# Side-chain replacements in a helical minibinder against a DUF2267 protein

The starting design was a 79-residue, four-helix minibinder that sat across several helices and an adjoining loop of its target, a DUF2267 domain-containing protein from Natrialbaceae. Every structure and binding effect described here was predicted by computation, not measured.

Target sequence: MDSHARASKTAPSSHDQPADGSPLSVSSVYGRALEMNYKEFIGQVQHRLEYAQFGQAVRATRAVLTTLGERLQEGEATDLASPLPMEIDRYLTHAEHGQRFDYQEFLDRVADREGVDRADANYHAQQLLAVVAEVVPAGNLEKIDGQLPEEFDPLFELIETAEG

Starting binder: SEIRERYERNRAEMREEMRRAAGPDWEVLRLAETGPLTPEEQAAFEAALERHMARYRRLLAKYFPPEARAALEAYLRSQ

Folding the sequences together gives this model.
Amino acid sequence: MDSHARASKTAPSSHDQPADGSPLSVSSVYGRALEMNYKEFIGQVQHRLEYAQFGQAVRATRAVLTTLGERLQEGEATDLASPLPMEIDRYLTHAEHGQRFDYQEFLDRVADREGVDRADANYHAQQLLAVVAEVVPAGNLEKIDGQLPEEFDPLFELIETAEG
Amino acid sequence: SEIRERYERNRAEMREEMRRAAGPDWEVLRLAETGPLTPEEQAAFEAALERHMARYRRLLAKYFPPEARAALEAYLRSQ
């Protein structure tokens, strides 16, 4: 019952702090958002999901981000979407925001939208958030994680911290 | 700060110009969202993606030339 407690919900929000000693960590706030375009974002999703076709990754991306956008309030979705590549951001911002549903319903919506089973939907959602974490500041994702019920913690499980 | 505000303004302007310039290509790129592509749709998609990427690189250089990026990086390091 407590296996999800192994994933640290209190994971340090300070991992992306500019003062961590890395001379180039500054660019992670703005530079990576400018450098990761539509093709690269979908390509990263394609790689992580081991999909043979670019279009499969487009569908997975739309399914996860549209559903996440529905679960978020409008302001939360807009803030999360701000650093994302054009057309990727649209999935979050054009969703019907403010819907309240649990994590099981989140996965059912992703599964239905993508045309996969719930186990694959869970894996795809986790990997999608890992790609989002490469583009958005860590504080944005930590804020979203902290505002969602704890049952959504698995959604953030694959986001790596700065510590090894 | 003035640098952060300039960044946000330039990003917004770039995105609006991308939206206007890419109009027909976005329709083609969105074909992938709803199902597998036919071979003809796949070819059109790949061509639209190439044009989109060329447009993106051109506008990135216009709105965020290397000196503007260097200024942003220096500002953030000074925080």

The binder's first helix ran from target Tyr30 and Leu34 to the target loop spanning Pro83 to Glu87. Its second helix reached from that loop to target Val58, Arg59 and Arg62. The third lay against target Asn37, Tyr38, Lys39 and Phe54, and the fourth against target Val26 and Tyr30.

## Round 1: Leu29Lys

Leu29Lys, in the second helix, was predicted to weaken binding greatly. The leucine had only grazed target Tyr38, whereas lysine lay against it and formed a salt bridge with target Glu87. However, binder Trp26 lost contact with target Met86, and the backbone of binder Ala32 lost its hydrogen bond to target Arg59. Accommodating the charge may have cost more than the salt bridge returned. The starting design remained the running best.

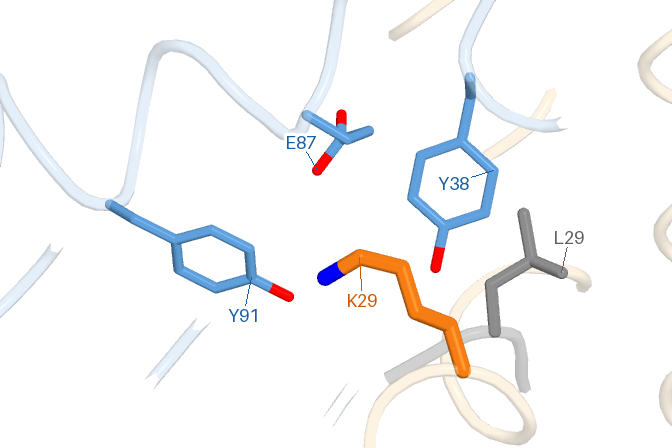
Leu29Lys beside target Tyr38, Glu87 and Tyr91, with the old side chain gray, the new one orange and target residues blue. These views use one predicted model apiece and draw its polar contacts as dashes; the text counts only contacts that most of the models share.

## Round 2: Arg15Lys

Arg15Lys, in the first helix, was predicted to strengthen binding and was carried forward. Like arginine, lysine paired with target Asp89 and hydrogen-bonded to the backbone of target Leu84. It gave up packing against target Met86 but added a bond to the backbone of target Ser82, while binder Arg11 traded two backbone bonds in this region for one to target Ala33. The compact ammonium group may have suited this cluster of carbonyls better than a broad guanidinium.

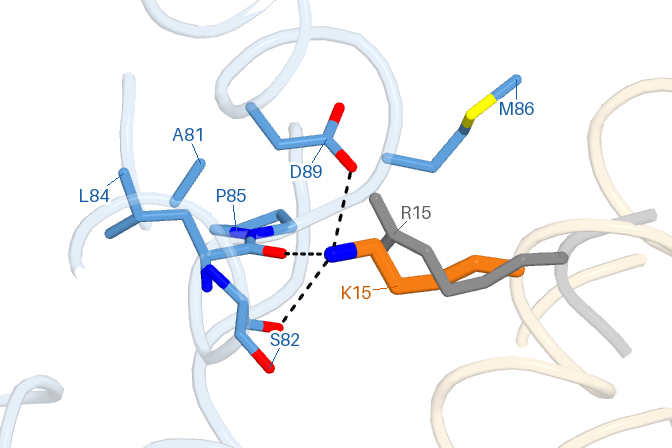
Arg15Lys with target Ala81, Ser82, Leu84, Met86 and Asp89.

## Round 3: Leu76Ser

Predicted binding was essentially unchanged by Leu76Ser, which was not kept. On the fourth helix, leucine had touched target Val26 and Tyr30, while serine reached only Tyr30. Hydrogen bonds were both gained and lost along the first helix, so the missing contact was apparently either minor or compensated.

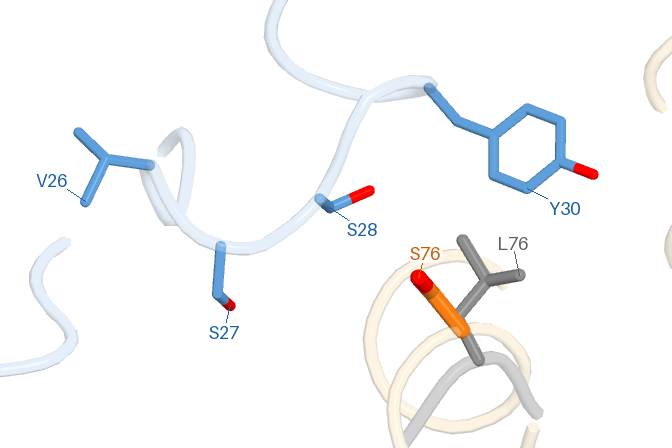
Leu76Ser near target Val26, Ser27 and Tyr30.

## Round 4: Tyr7Ser+Ala32Ile

Together, Tyr7Ser+Ala32Ile were predicted to strengthen binding, and both entered the running best. In the first helix, serine surrendered the tyrosine's contacts with target Tyr30 and Leu34. In the second, isoleucine kept alanine's contact with target Val58 and backbone bond to target Arg59, and also covered target Gly55. Glycine leaves room on a helix surface that a larger neighbor can fill. That was a plausible source of the gain, although neither replacement was tried alone.

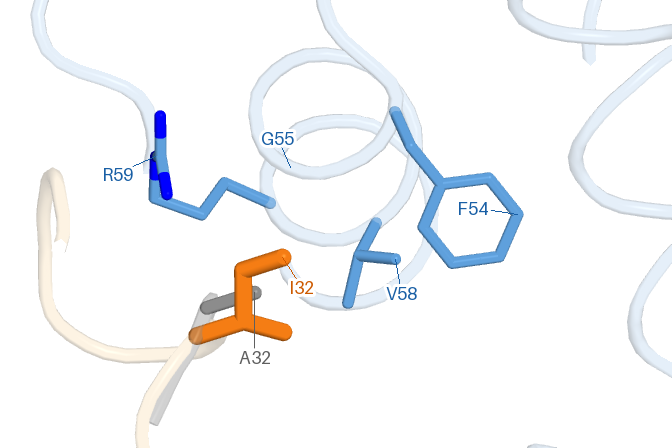
Ala32Ile with target Phe54, Gly55, Val58 and Arg59.

## Round 5: Leu49Ile+Met53Arg

The third-helix pair Leu49Ile+Met53Arg was predicted to weaken binding sharply and was discarded. Isoleucine touched target Tyr38 and Lys39, as leucine had. Arginine abandoned methionine's packing against target Asn37 and Lys39 for a salt bridge with target Glu40. An ion pair may have been a poor substitute for that packing, but isoleucine's branching could also have disturbed the helix.

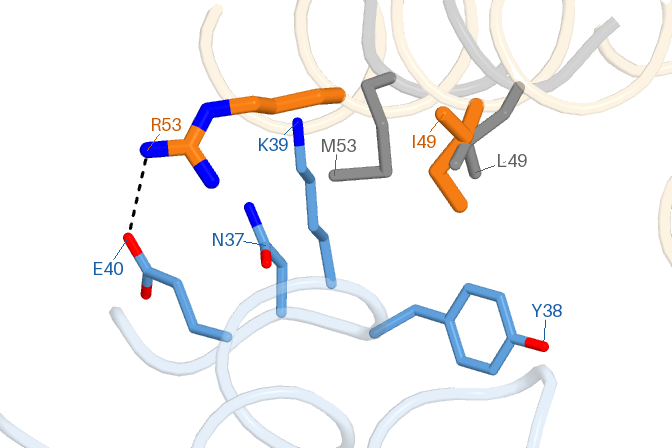
Leu49Ile+Met53Arg beside target Asn37, Tyr38, Lys39 and Glu40.

## Round 6: Arg30Asp+Glu33Met

Much weaker binding was predicted for Arg30Asp+Glu33Met, so the running best stood. In the second helix, aspartate turned a like-charge encounter with target Arg90 into a salt bridge. Methionine stayed against target Arg62 and Tyr91 and reached target Val58, but lost glutamate's salt bridge to Arg90 and hydrogen bond to Tyr91. Those polar losses may have dominated, though the two effects could not be separated.

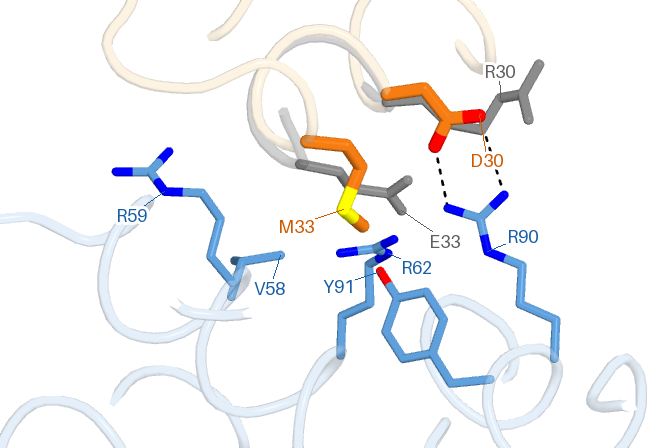
Arg30Asp+Glu33Met among target Val58, Arg62, Arg90 and Tyr91.

## Round 7: Met18Leu

Met18Leu was predicted to leave binding about the same and was not adopted. Both side chains rested on target Met86 from the first helix, suggesting that either medium-sized nonpolar residue could serve.

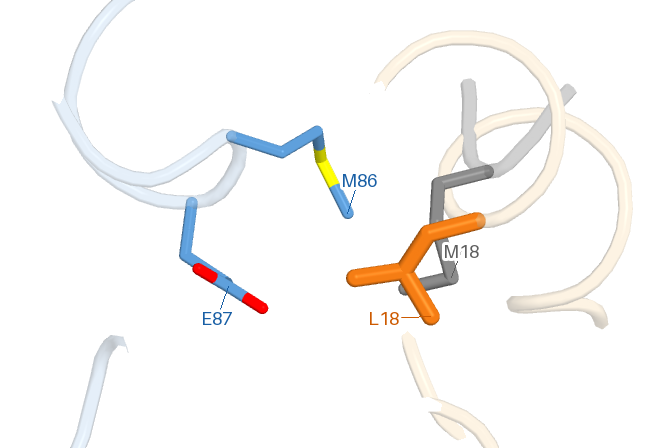
Met18Leu next to target Met86 and Glu87.

## Round 8: Met18Trp

At the same position, Met18Trp was predicted to weaken binding. The indole kept the contact with target Met86 and extended to target Glu87, while binder Glu33 lost its salt bridge to target Arg90. Since leucine had been tolerated, bulk was the likelier problem than loss of the methionine itself. The running best retained Met18.

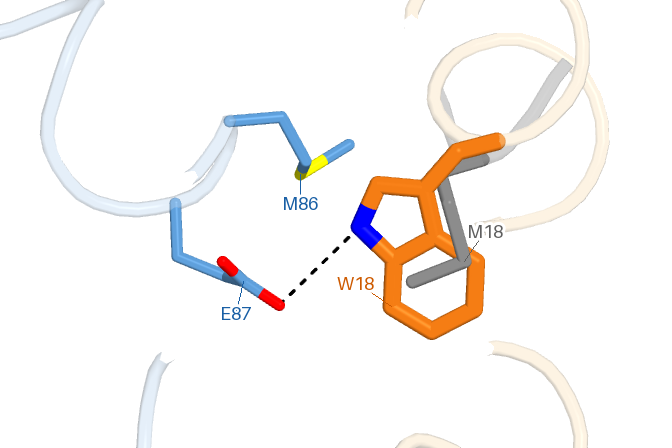
Met18Trp next to target Met86 and Glu87.

## Round 9: Trp26Met+Leu72Phe

Trp26Met+Leu72Phe made no appreciable difference to predicted binding, and neither was kept. In the second helix, tryptophan had spanned target Met86, Glu87 and Arg90, whereas methionine met only Glu87. In the fourth, phenylalanine touched target Leu34 where leucine had touched target Tyr30. Either both positions were tolerant or their effects cancelled.

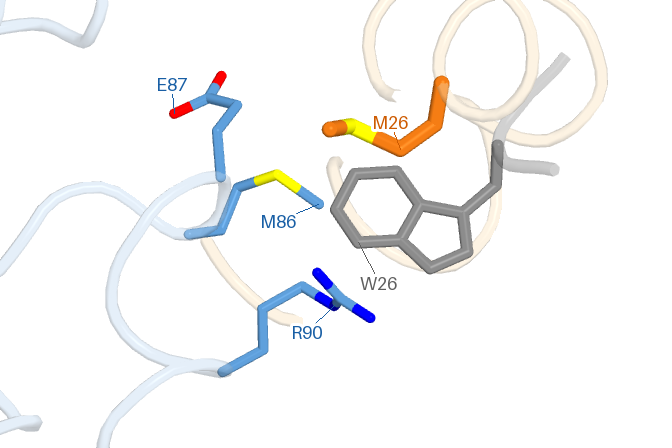
Trp26Met with target Met86, Glu87 and Arg90.

## Round 10: Arg77Thr

With Arg77Thr, predicted binding held level, and the running best stayed as it was. This arginine near the binder's C-terminus had only brushed target Val26, and threonine made no lasting contact, so there was probably little to lose.

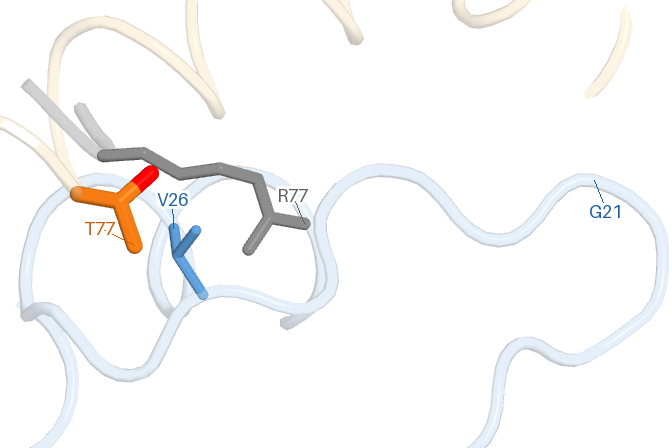
Arg77Thr with target Gly21 and Val26.

## Round 11: Ile32Ala+His52Phe

Ile32Ala+His52Phe was predicted to weaken binding severely and was dropped. Alanine uncovered target Gly55 again. In the third helix, histidine had hydrogen-bonded to target Glu87; phenylalanine, unable to do so, lay against target Tyr38 and Met86. The binder also shifted on the target, and its Arg19 and Trp26 each lost a contact. Both the smaller side chain and the missing hydrogen bond may have contributed.

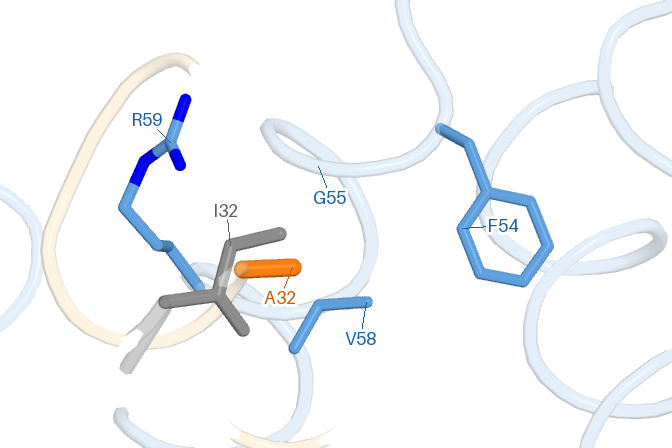
Ile32Ala with target Phe54, Gly55, Val58 and Arg59.

## Round 12: Met18Lys+Arg30Ile

For Met18Lys+Arg30Ile, the prediction was a steep weakening of binding, and the pair was set aside. Methionine had rested on target Met86, and arginine against target Arg90. The variant could not be placed reliably on the target, so no new contacts explained the result. Putting a charge at the nonpolar Met86 contact was one possible cause.

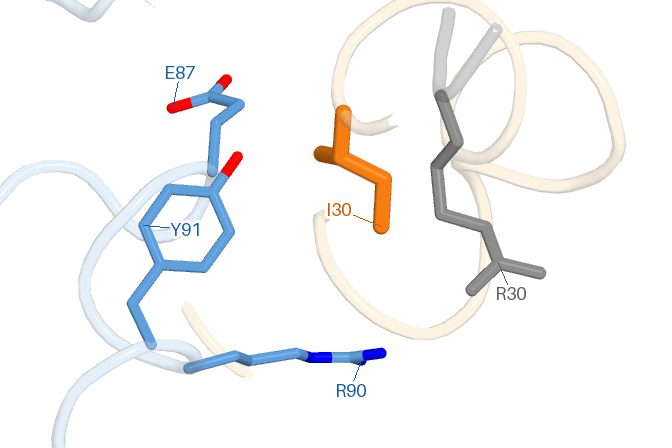
Arg30Ile with target Glu87, Arg90 and Tyr91.

## Round 13: Arg4Leu+Ser7Tyr

Arg4Leu+Ser7Tyr, early in the first helix, was predicted to strengthen binding and became the running best. Leucine lay on target Tyr30, as arginine had. Where serine had made no stable contact, the restored tyrosine packed against target Tyr30 and Leu34 and hydrogen-bonded to the former's backbone. The pair probably covered this nonpolar patch better. Tyrosine alone could not be credited, particularly as round 4 had improved despite its removal.

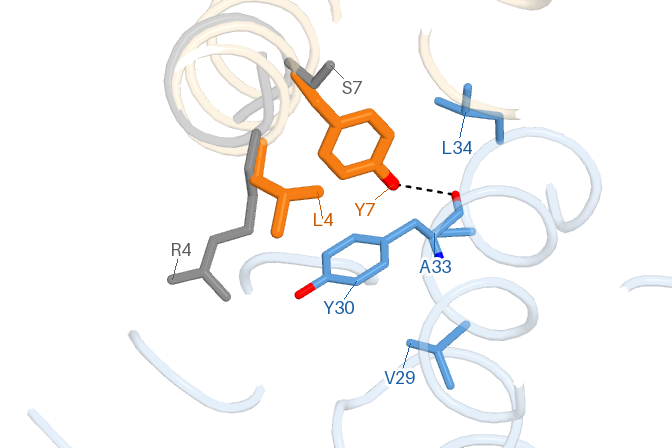
Arg4Leu+Ser7Tyr beside target Val29, Tyr30, Ala33 and Leu34.

## Round 14: Arg11Val+Leu49Trp

Binding was predicted to weaken greatly with Arg11Val+Leu49Trp, and neither was carried forward. In the first helix, arginine had hydrogen-bonded to target Ser82 and packed against target Pro83; the short valine only skimmed target Leu34 and Ser82. Tryptophan kept leucine's contact with target Tyr38 and added target Lys39, which binder Met53 no longer touched. Lost polar reach, crowding on the third helix, or both could have been responsible.

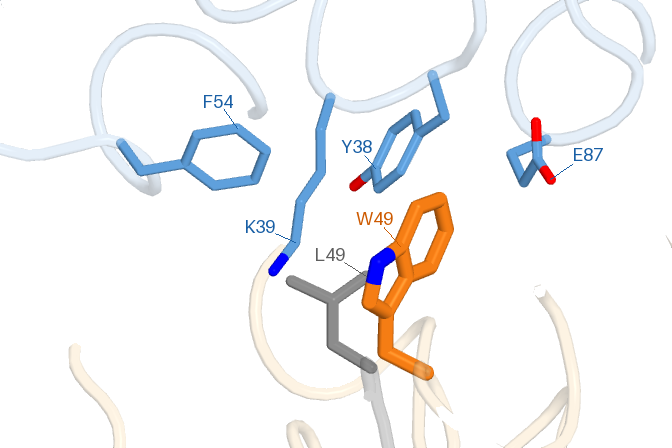
Leu49Trp among target Tyr38, Lys39, Phe54 and Glu87.

## Round 15: Ile32Val

Ile32Val was predicted to have little effect on binding, and isoleucine stayed. Valine preserved the packing against target Gly55 and Val58 and the backbone bond to target Arg59. Unlike alanine, the smaller branched residue apparently still filled the space.

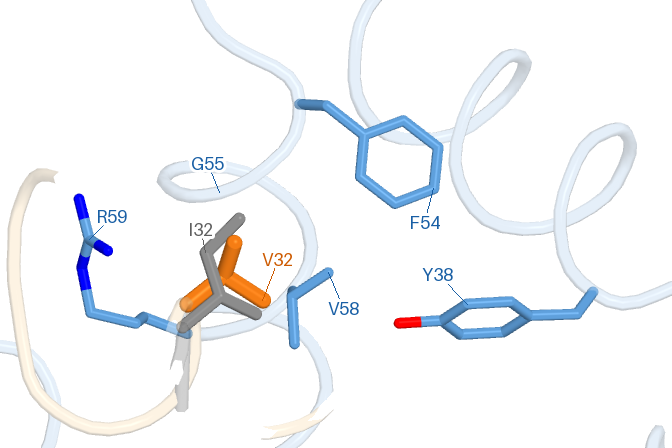
Ile32Val with target Phe54, Gly55, Val58 and Arg59.

## Round 16: Pro36Ile

Pro36Ile left predicted binding much as it was and was not retained. In the loop after the second helix, proline had made only glancing contact with target Arg59, and isoleucine found no consistent partner. The side chain seemed peripheral to recognition.

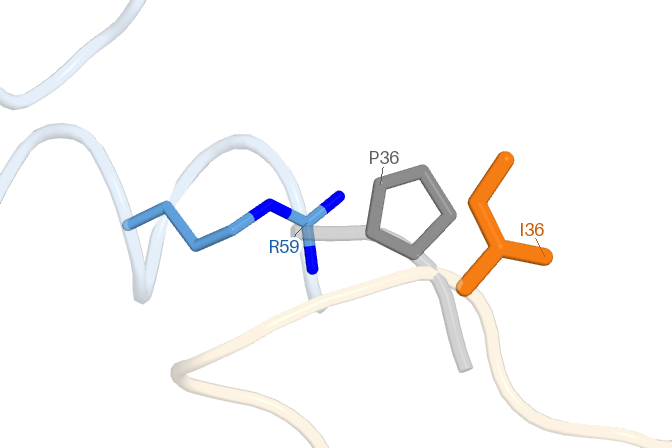
Pro36Ile with target Arg59.

## The resulting design

The best design overall came from round 13. It differed from the start by Arg4Leu+Arg15Lys+Ala32Ile and was predicted to bind far more strongly, with a confidently modelled interface.

Final binder: SEILERYERNRAEMKEEMRRAAGPDWEVLRLIETGPLTPEEQAAFEAALERHMARYRRLLAKYFPPEARAALEAYLRSQ

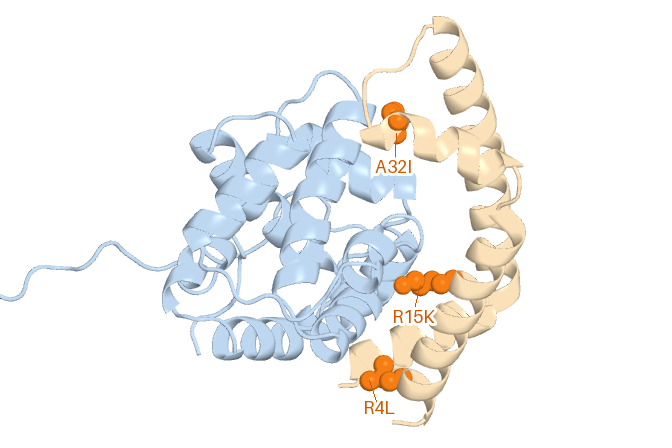
The final complex, with the target pale blue, the binder pale orange and the side chains that differ from the start as orange spheres.

## What the target wanted from a binder

Around the target's Ser82 to Asp89 segment, the predictions favored long polar side chains, with lysine preferred to arginine at binder position 15. The best design also kept Arg11 for target Ser82 and His52 for target Glu87. Against target Met86, position 18 was best served by methionine or leucine, with tryptophan disfavored.

On the target's helices, the predictions favored modest nonpolar cover: isoleucine or valine at binder position 32 over target Gly55 and Val58, and binder Leu4 with Tyr7 over target Tyr30 and Leu34. They also favored keeping binder Leu49 and Met53 against target Asn37 to Lys39, and binder Glu33 beside target Arg62 and Tyr91. The evidence for binder positions 4, 7, 11, 33, 49, 52 and 53 came only from paired replacements. Positions 36, 76 and 77 tolerated the changes tried, as did 26 and 72 together.

The clearest single thing to avoid was lysine at binder position 29. Pairs that put charge in place of nonpolar packing, or nonpolar groups in place of the hydrogen-bonding side chains at 11, 33 or 52, were also strongly disfavored. A new salt bridge was no assurance of stronger predicted binding.